# Nanobody substitutions against an MqsR family toxin

The target is a type II toxin-antitoxin system MqsR family toxin from Companilactobacillus.

Target sequence: MSSTTRNTIVLFLIEVKMAISNREIEWVPRTFDGITRLGIDLQDALEIIQAPTPNNYYRGPSPDFNGDGTRVWEFIYELDGIPIYIKIKFQGNECKILSFHRSTKPYYLPYFND

Starting nanobody, numbered sequentially along the chain: DVQLVESGGGLVQPGGSLRLSCAASGFAFSDYLMGWFRQAPGKEREFIGSIRRNSDLTFYAVSEKGRFTISRDNSKNTLYLQMNSLRPEDTAVYYCAAKDDDDDPGKLYWGQGTLVTVSS

The two are predicted to dock like this:
């Protein structure tokens, strides 16, 4: 059972929007391949990472595997029938997009249709 | 121990104004994202707006845009909600929340709430 509440997810998603509005966002290099394969540009991708609601929450916060004390959050957002996997973390106020690509694995969204 | 205590609620007439306070202790106040929620009778808790950690940047729910202002005074460890042009539908218990990113990152801390009644 997830310990992450819907309202905690709301506040996380707002932190992402605030970081974007303040230009404190970094796309790690591997995400550019995912954006290209989806046939969209960076501006489209910026709009997509602001579209999730708690219904799109998949998992997190989870420790980053590199052990640096940061936590990753995962979402799956469907655009025109295409599920897009998004992984995000904060380092201070800097919002880092760690993954952005078409999802290829089965998934369960804890709050979908809630 | 994290503690949040809301105050400033009361009875106000439609069109009136009210300022709520949330006194915080037990954490490094400026390092937390702080937010306001409200809960009307029979409804789920609803997001109003938030203020970013280490910043004055705010974000508001679309429905509340323009009437409510969030601010904080880090020297007093206090979060504020200024509510103007109040309407009967703003009647609710108002809650302060703090988001912990380090110790218990899946958890929000909540105050006990303060009741705002907007009625003639």
């Amino acid at each position: 059972m997830s310990s992450t509440t819907r309202n905690t997810i709301v506040l996380f998603l707002i932190e992402v929007k605030m970081a974007i509005s303040n230009r404190e966002i970094e796309w790690v290099p591997r995400t550019f391949d995912g954006i290209t394969r989806l046939g969209i540009d960076l501006q489209d991708a910026l709009e997509i990472i602001q579209a999730p609601t708690p219904n799109n929450y998949y998992r997190g916060p989870s420790p980053d595997f590199n052990g640096d004390g940061t936590r990753v959050w995962e979402f799956i957002y469907e655009l025109d029938g295409i599920p897009i996997y998004i992984k995000i973390k904060f380092q201070g106020n800097e919002c880092k997009i760690l993954s952005f690509h078409r999802s290829t694995k089965p998934y369960y969204l804890p709050y979908f249709n809630d | 121990d994290v503690q949040l205590v809301e105050s400033g609620g009361g009875l106000v007439q439609p069109g009136g104004s009210l300022r709520l306070s949330c006194a915080a202790s037990g954490f490094a106040f400026s390092d937390y994202l702080m937010g306001w929620f409200r809960q009307a009778p029979g409804k789920e808790r609803e997001f109003i707006g938030s203020i970013r950690r280490n910043s004055d940047l705010t974000f508001y729910a679309v429905s509340e845009k323009g009437r409510f202002t969030i601010s904080r005074d880090n020297s007093k460890n206090t979060l504020y909600l200024q509510m103007n042009s109040l309407r009967p539908e703003d009647t609710a218990v108002y809650y302060c929340a703090a988001k912990d990113d380090d110790d218990d990152p899946g958890k929000l801390y909540w105050g006990q709430g303060t009741l705002v009644t907007v009625s003639s």

All structures here are computer models of the complex, so every binding outcome is a prediction rather than a measurement.

## Across the three CDRs

Is binding to the target preserved in the Leu33Asn mutant?

Result: No, predicted binding falls far below that of the parent, meaning the best design so far. In the parent, Leu33 of CDR1 rests against Leu11 and Glu15 on a target helix. With asparagine, no reliable binding pose emerges, plausibly because a polar amide makes a poor partner for target Leu11.

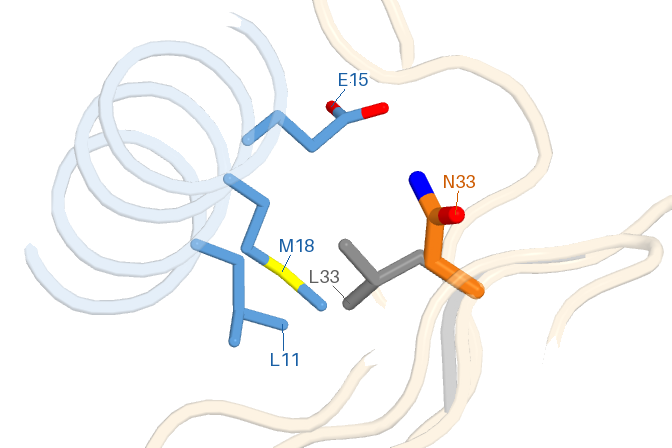
Leu33Asn overlaid on the parent's pose, with the old side chain in gray, the new one in orange, and target Leu11, Glu15 and Met18 in blue. Only one of the repeated predictions is pictured each time, with dashes for its possible hydrogen bonds; the text counts only contacts that most of the models share.

Would Pro105Asp be considered an affinity-maturing change?

Result: No, it sharply erodes predicted affinity. Pro105 in CDR3 lies against target Pro61 and Arg71, and the mutant cannot be placed with confidence. Aspartate could in principle pair with arginine, but the proline's nonpolar ring or its stiffening of the loop seems to matter more.

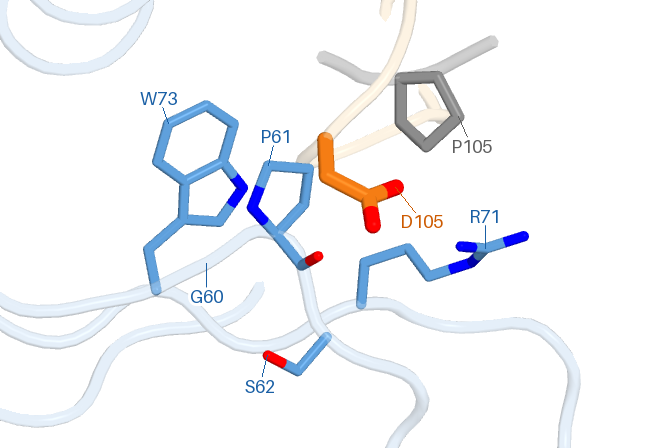
Pro105Asp overlaid on the parent's pose, near target Pro61, Arg71 and Trp73.

Does Arg53His cost us anything in binding?

Result: Yes, much of the predicted binding is lost. Arg53 in CDR2 forms a salt bridge with target Glu15 and hydrogen bonds with Asn93 and the Gly92 backbone. Histidine, shorter and mostly neutral, probably cannot sustain that network, and the mutant's pose is uncertain.

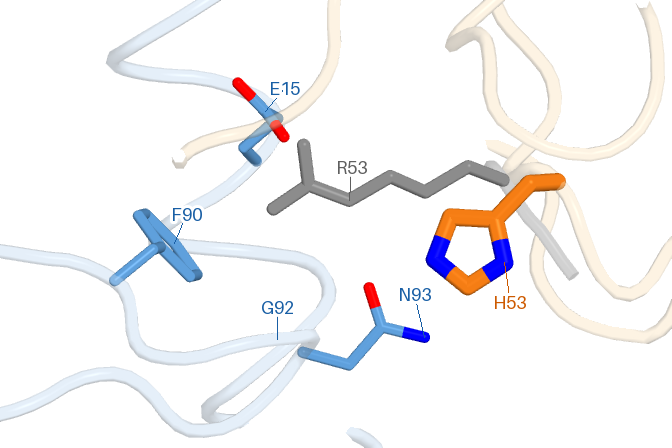
Arg53His overlaid on the parent's pose, near target Glu15, Gly92 and Asn93.

Were the binder to carry Leu57Glu, how would it fare?

Result: It is predicted to do far worse than the parent. Leu57 in CDR2 covers target Met18 and Asn22, whereas the mutant finds no convincing fit. A likely reason is the cost of stripping water from a carboxylate to set it against methionine.

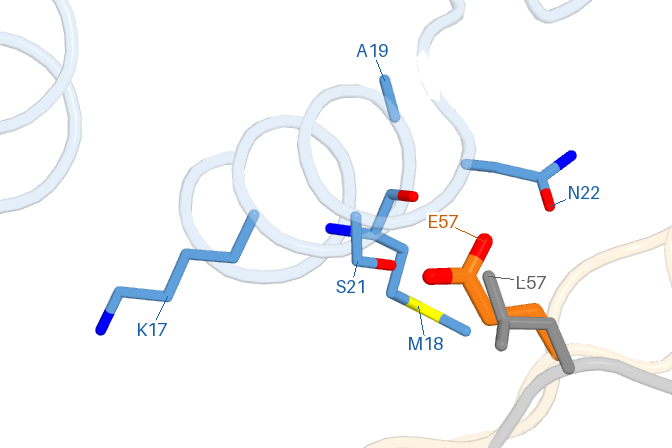
Leu57Glu overlaid on the parent's pose, near target Lys17, Met18 and Asn22.

Does the Asp31Asn mutant bind less well than the parent?

Result: No, it is predicted to bind better, and it becomes the new parent. The substitution removes a negative charge from CDR1, but neither residue touches the target consistently. Elsewhere, binder Arg53 even gives up a hydrogen bond to target Asn93, so the contacts do not explain the gain.

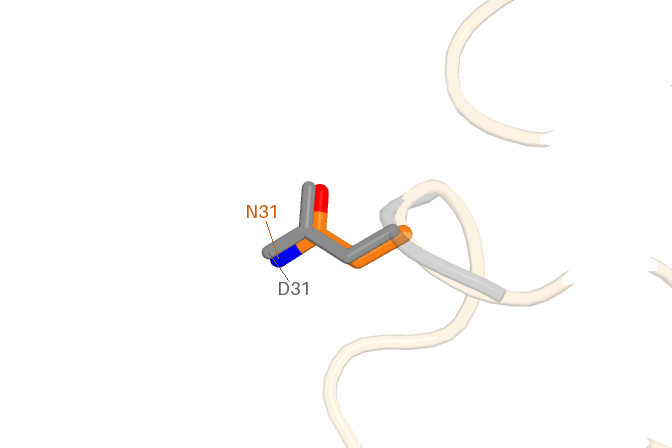
Asp31Asn, with no target residue close enough to be drawn.

## Facing the target helix

Is binding preserved in the Leu33Ile mutant?

Result: No, it is greatly reduced in the model. The binder's leucine sits against target Leu11 and Glu15, yet its isomer yields no dependable pose. Isoleucine is similarly hydrophobic but branches closer to the backbone, which suggests that this site is selective for shape.

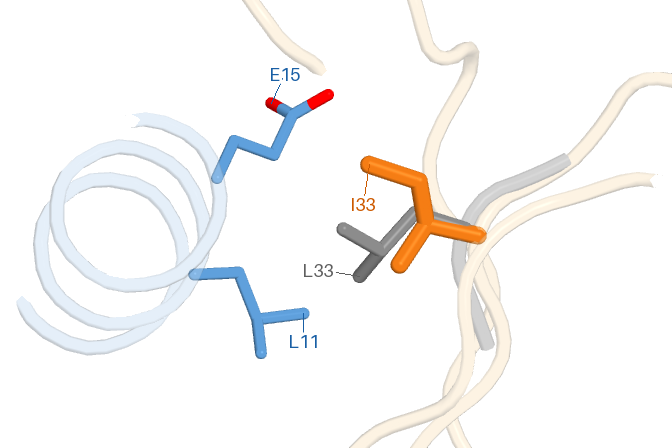
Leu33Ile overlaid on the parent's pose, near target Leu11 and Glu15.

Would Leu108Phe count as affinity maturation?

Result: No, computed affinity drops steeply. Leu108 in CDR3 nestles among target Asn7, Thr8 and Leu11. With phenylalanine the binder's placement becomes uncertain, perhaps because a large, flat ring cannot match leucine's fit against the helix.

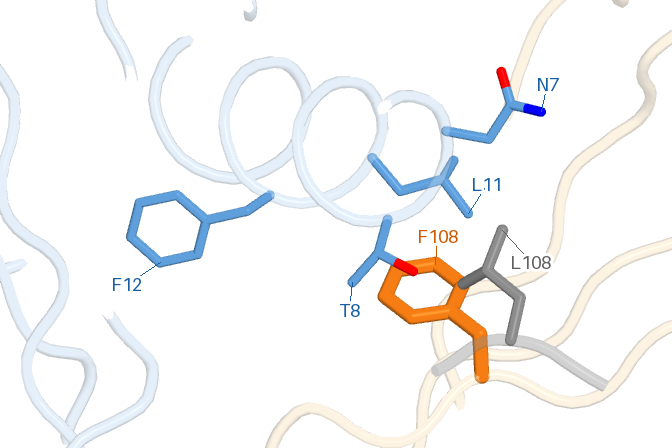
Leu108Phe with target Asn7, Thr8, Leu11 and Phe12.

Does Leu108Ser cost us any binding?

Result: Yes, the predicted loss is large. Serine is probably too short and polar to replace leucine against target Asn7, Thr8 and Leu11, and no trustworthy complex emerges. With both a larger and a smaller residue faring badly, the site appears to favor a medium-sized aliphatic side chain.

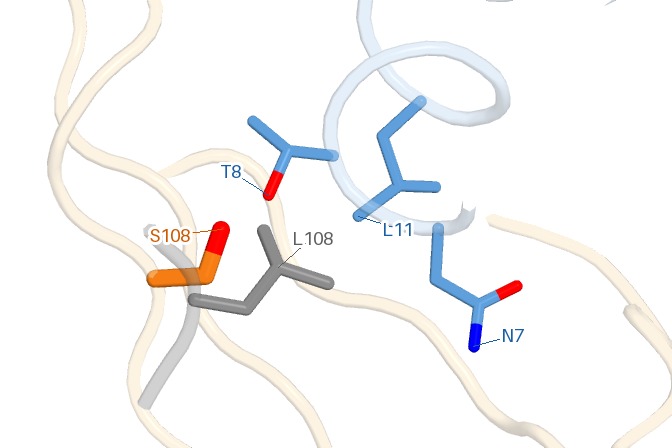
Leu108Ser overlaid on the parent's pose, near target Asn7, Thr8 and Leu11.

How would a binder carrying Leu33Tyr fare against the target?

Result: Far worse than the parent, by prediction. Leucine's packing against target Leu11 and Glu15 again gives way to an unresolved pose. Tyrosine may be too bulky, and together with asparagine and isoleucine it points to a need for leucine's particular nonpolar shape.

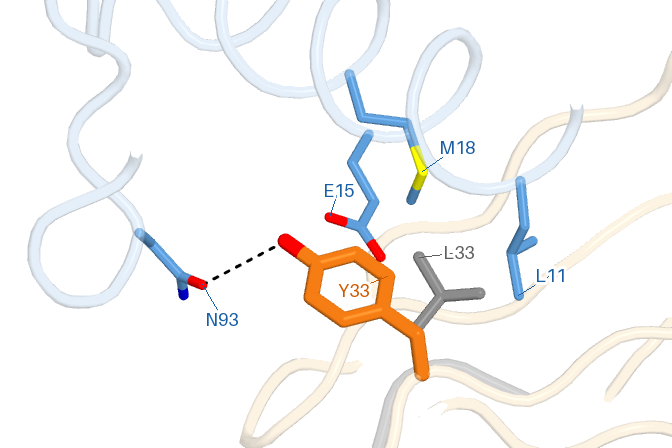
Leu33Tyr with target Leu11, Glu15, Met18 and Asn93.

## Along the CDR3 loop

Does the Lys107Ser mutant bind less well than the parent?

Result: No, it is expected to bind about as well, though it is not carried forward. The binder's Lys107 hydrogen bonds to target Ser2 and the Ser3 backbone, while serine only grazes target Thr8. Those bonds apparently add little, as is common for exposed contacts near a chain's end.

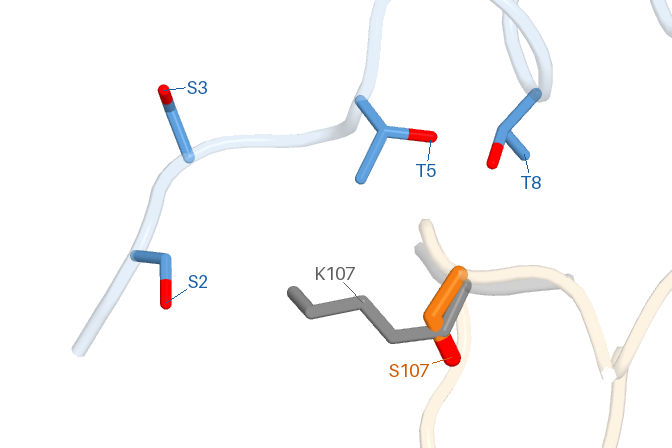
Lys107Ser with target Ser2, Ser3, Thr5 and Thr8.

Is binding preserved with Gly106Pro?

Result: No, predicted binding is much reduced. The binder's Gly106 uses its backbone to hydrogen bond with target Thr8 and the backbone of Thr5. Proline loses these bonds and leans on target Pro61, while neighboring binder Pro105 loses contact with Pro61 and Arg71. Proline has no backbone NH and restricts the chain, so it may reshape the loop.

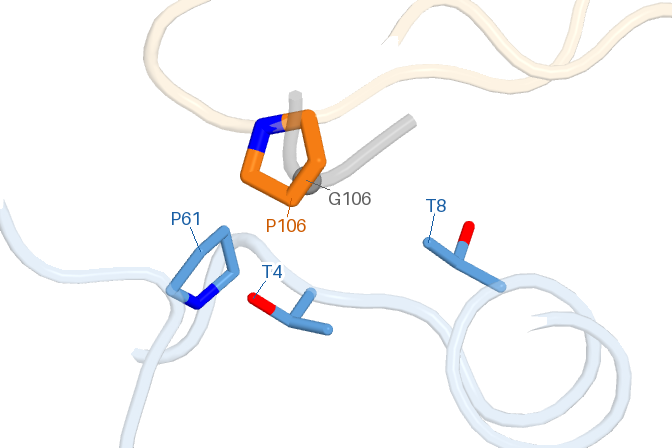
Gly106Pro with target Thr4, Thr8 and Pro61.

Would Pro105Asp mature affinity now that the parent carries Asp31Asn?

Result: No, it again severely erodes modeled affinity. Without the proline against target Pro61 and Arg71, the binder has no well-defined pose. The preference for proline thus holds in both backgrounds.

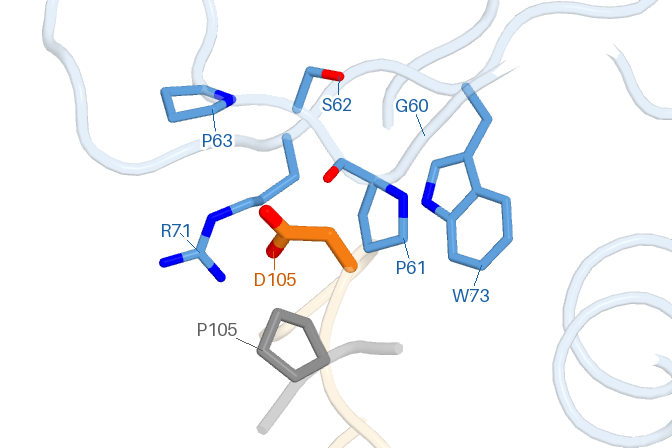
Pro105Asp overlaid on the parent's pose, near target Pro61, Pro63, Arg71 and Trp73.

Does Gly106Asp cost us anything?

Result: Yes, a great deal of predicted binding. Glycine's backbone bonds to target Thr5 and Thr8 imply a close approach, and the mutant cannot be positioned reliably. There is probably little room for a side chain here, least of all one that needs water around its charge.

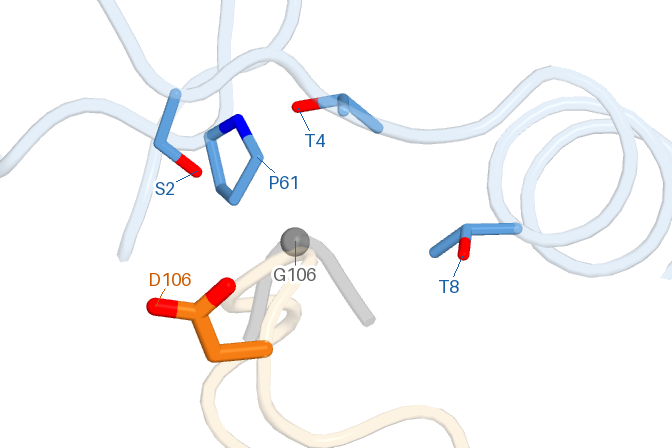
Gly106Asp overlaid on the parent's pose, near target Thr4, Thr8 and Pro61.

Were the binder to carry Gly106Leu, how would it compare?

Result: It is predicted to be worse than the parent, though less drastically than with proline or aspartate. Leucine gains contact with target Ser3, Thr4 and Pro61, but the backbone bonds to Thr5 and Thr8 disappear. The new packing seems to repay only part of that loss.

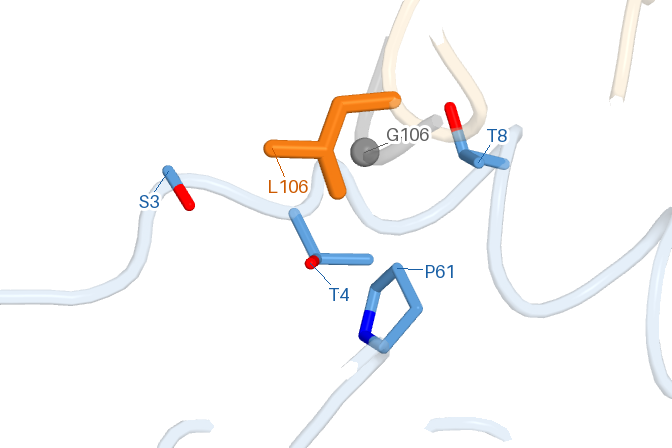
Gly106Leu with target Ser3, Thr4, Thr8 and Pro61.

Does the Asp100His mutant bind less well than the parent?

Result: No, its computed binding is better, and it becomes the parent, keeping Asp31Asn. Neither aspartate nor histidine at this CDR3 position makes a lasting contact with the target, so the contacts offer no explanation. An indirect effect on charge or loop conformation is possible.

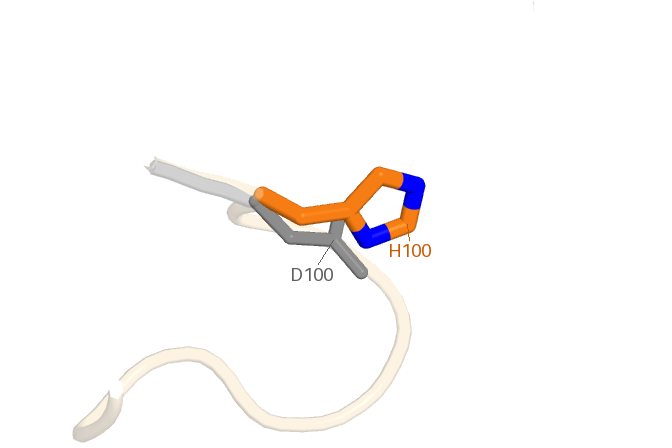
Asp100His, with no target residue near enough to be shown.

Is binding preserved in the Gly106Tyr mutant?

Result: No, it is predicted to be far weaker. Tyrosine meets target Pro61 but forfeits the backbone bonds to Thr5 and Thr8. The disturbance also spreads: binder Arg53 loses its salt bridge with target Glu15, and binder Lys99 parts from target Phe12. The bulky ring may shift how the whole nanobody sits.

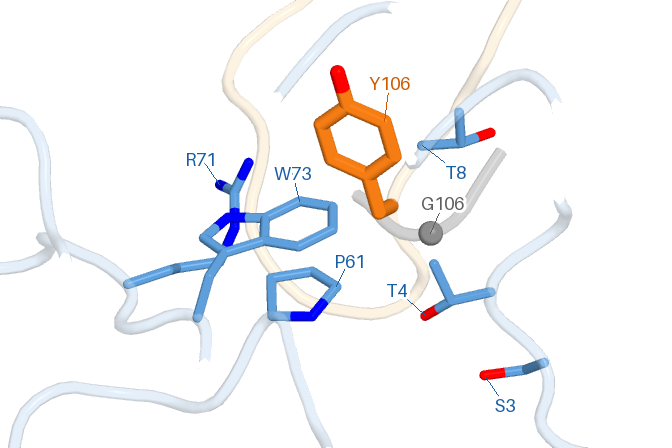
Gly106Tyr with target Thr8, Pro61, Arg71 and Trp73.

## The whole interface

The best design of the series carries Asp31Asn and Asp100His. Its interface is modeled with confidence, and it is predicted to bind far better than the starting nanobody.

Final sequence: DVQLVESGGGLVQPGGSLRLSCAASGFAFSNYLMGWFRQAPGKEREFIGSIRRNSDLTFYAVSEKGRFTISRDNSKNTLYLQMNSLRPEDTAVYYCAAKHDDDDPGKLYWGQGTLVTVSS

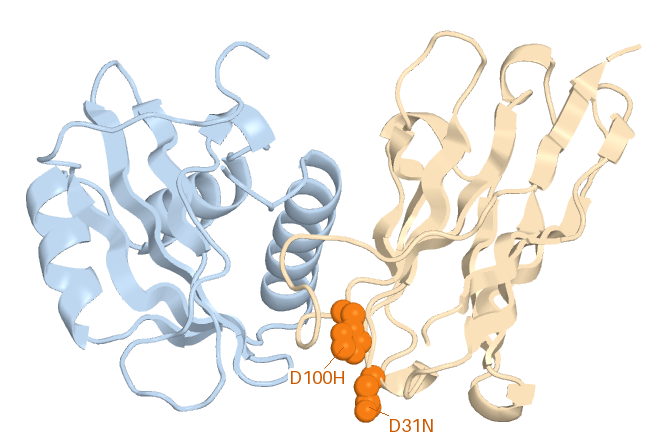
The final complex, with the target in pale blue, the binder in pale orange, and the Asp31Asn and Asp100His side chains as orange spheres.

The predictions favor closely fitted nonpolar side chains along the target helix: binder Leu33 and Leu108 around target Leu11, and binder Leu57 over target Met18. The binder's aromatic Phe37, Phe47, Phe59 and Trp110 also line this helix, although no mutant tests them.

They also favor long, positively charged side chains opposite the target's glutamates. Binder Arg53 pairs with Glu15, and histidine is a poor stand-in. The untested binder residues Lys99 and Arg52 pair with Glu15 and Glu24, respectively.

In CDR3, the models prefer Pro105 against target Pro61 and Arg71, followed by Gly106, whose backbone bonds to target Thr5 and Thr8. Binder position 107 accepts either lysine or serine.

By these predictions, the things to avoid are reshaping the contact leucines or making them polar, shortening Arg53, putting an acid at position 105, and adding a side chain at 106. The favored design keeps those contacts and has asparagine at 31 and histidine at 100, in place of aspartates that make no steady contact with the target.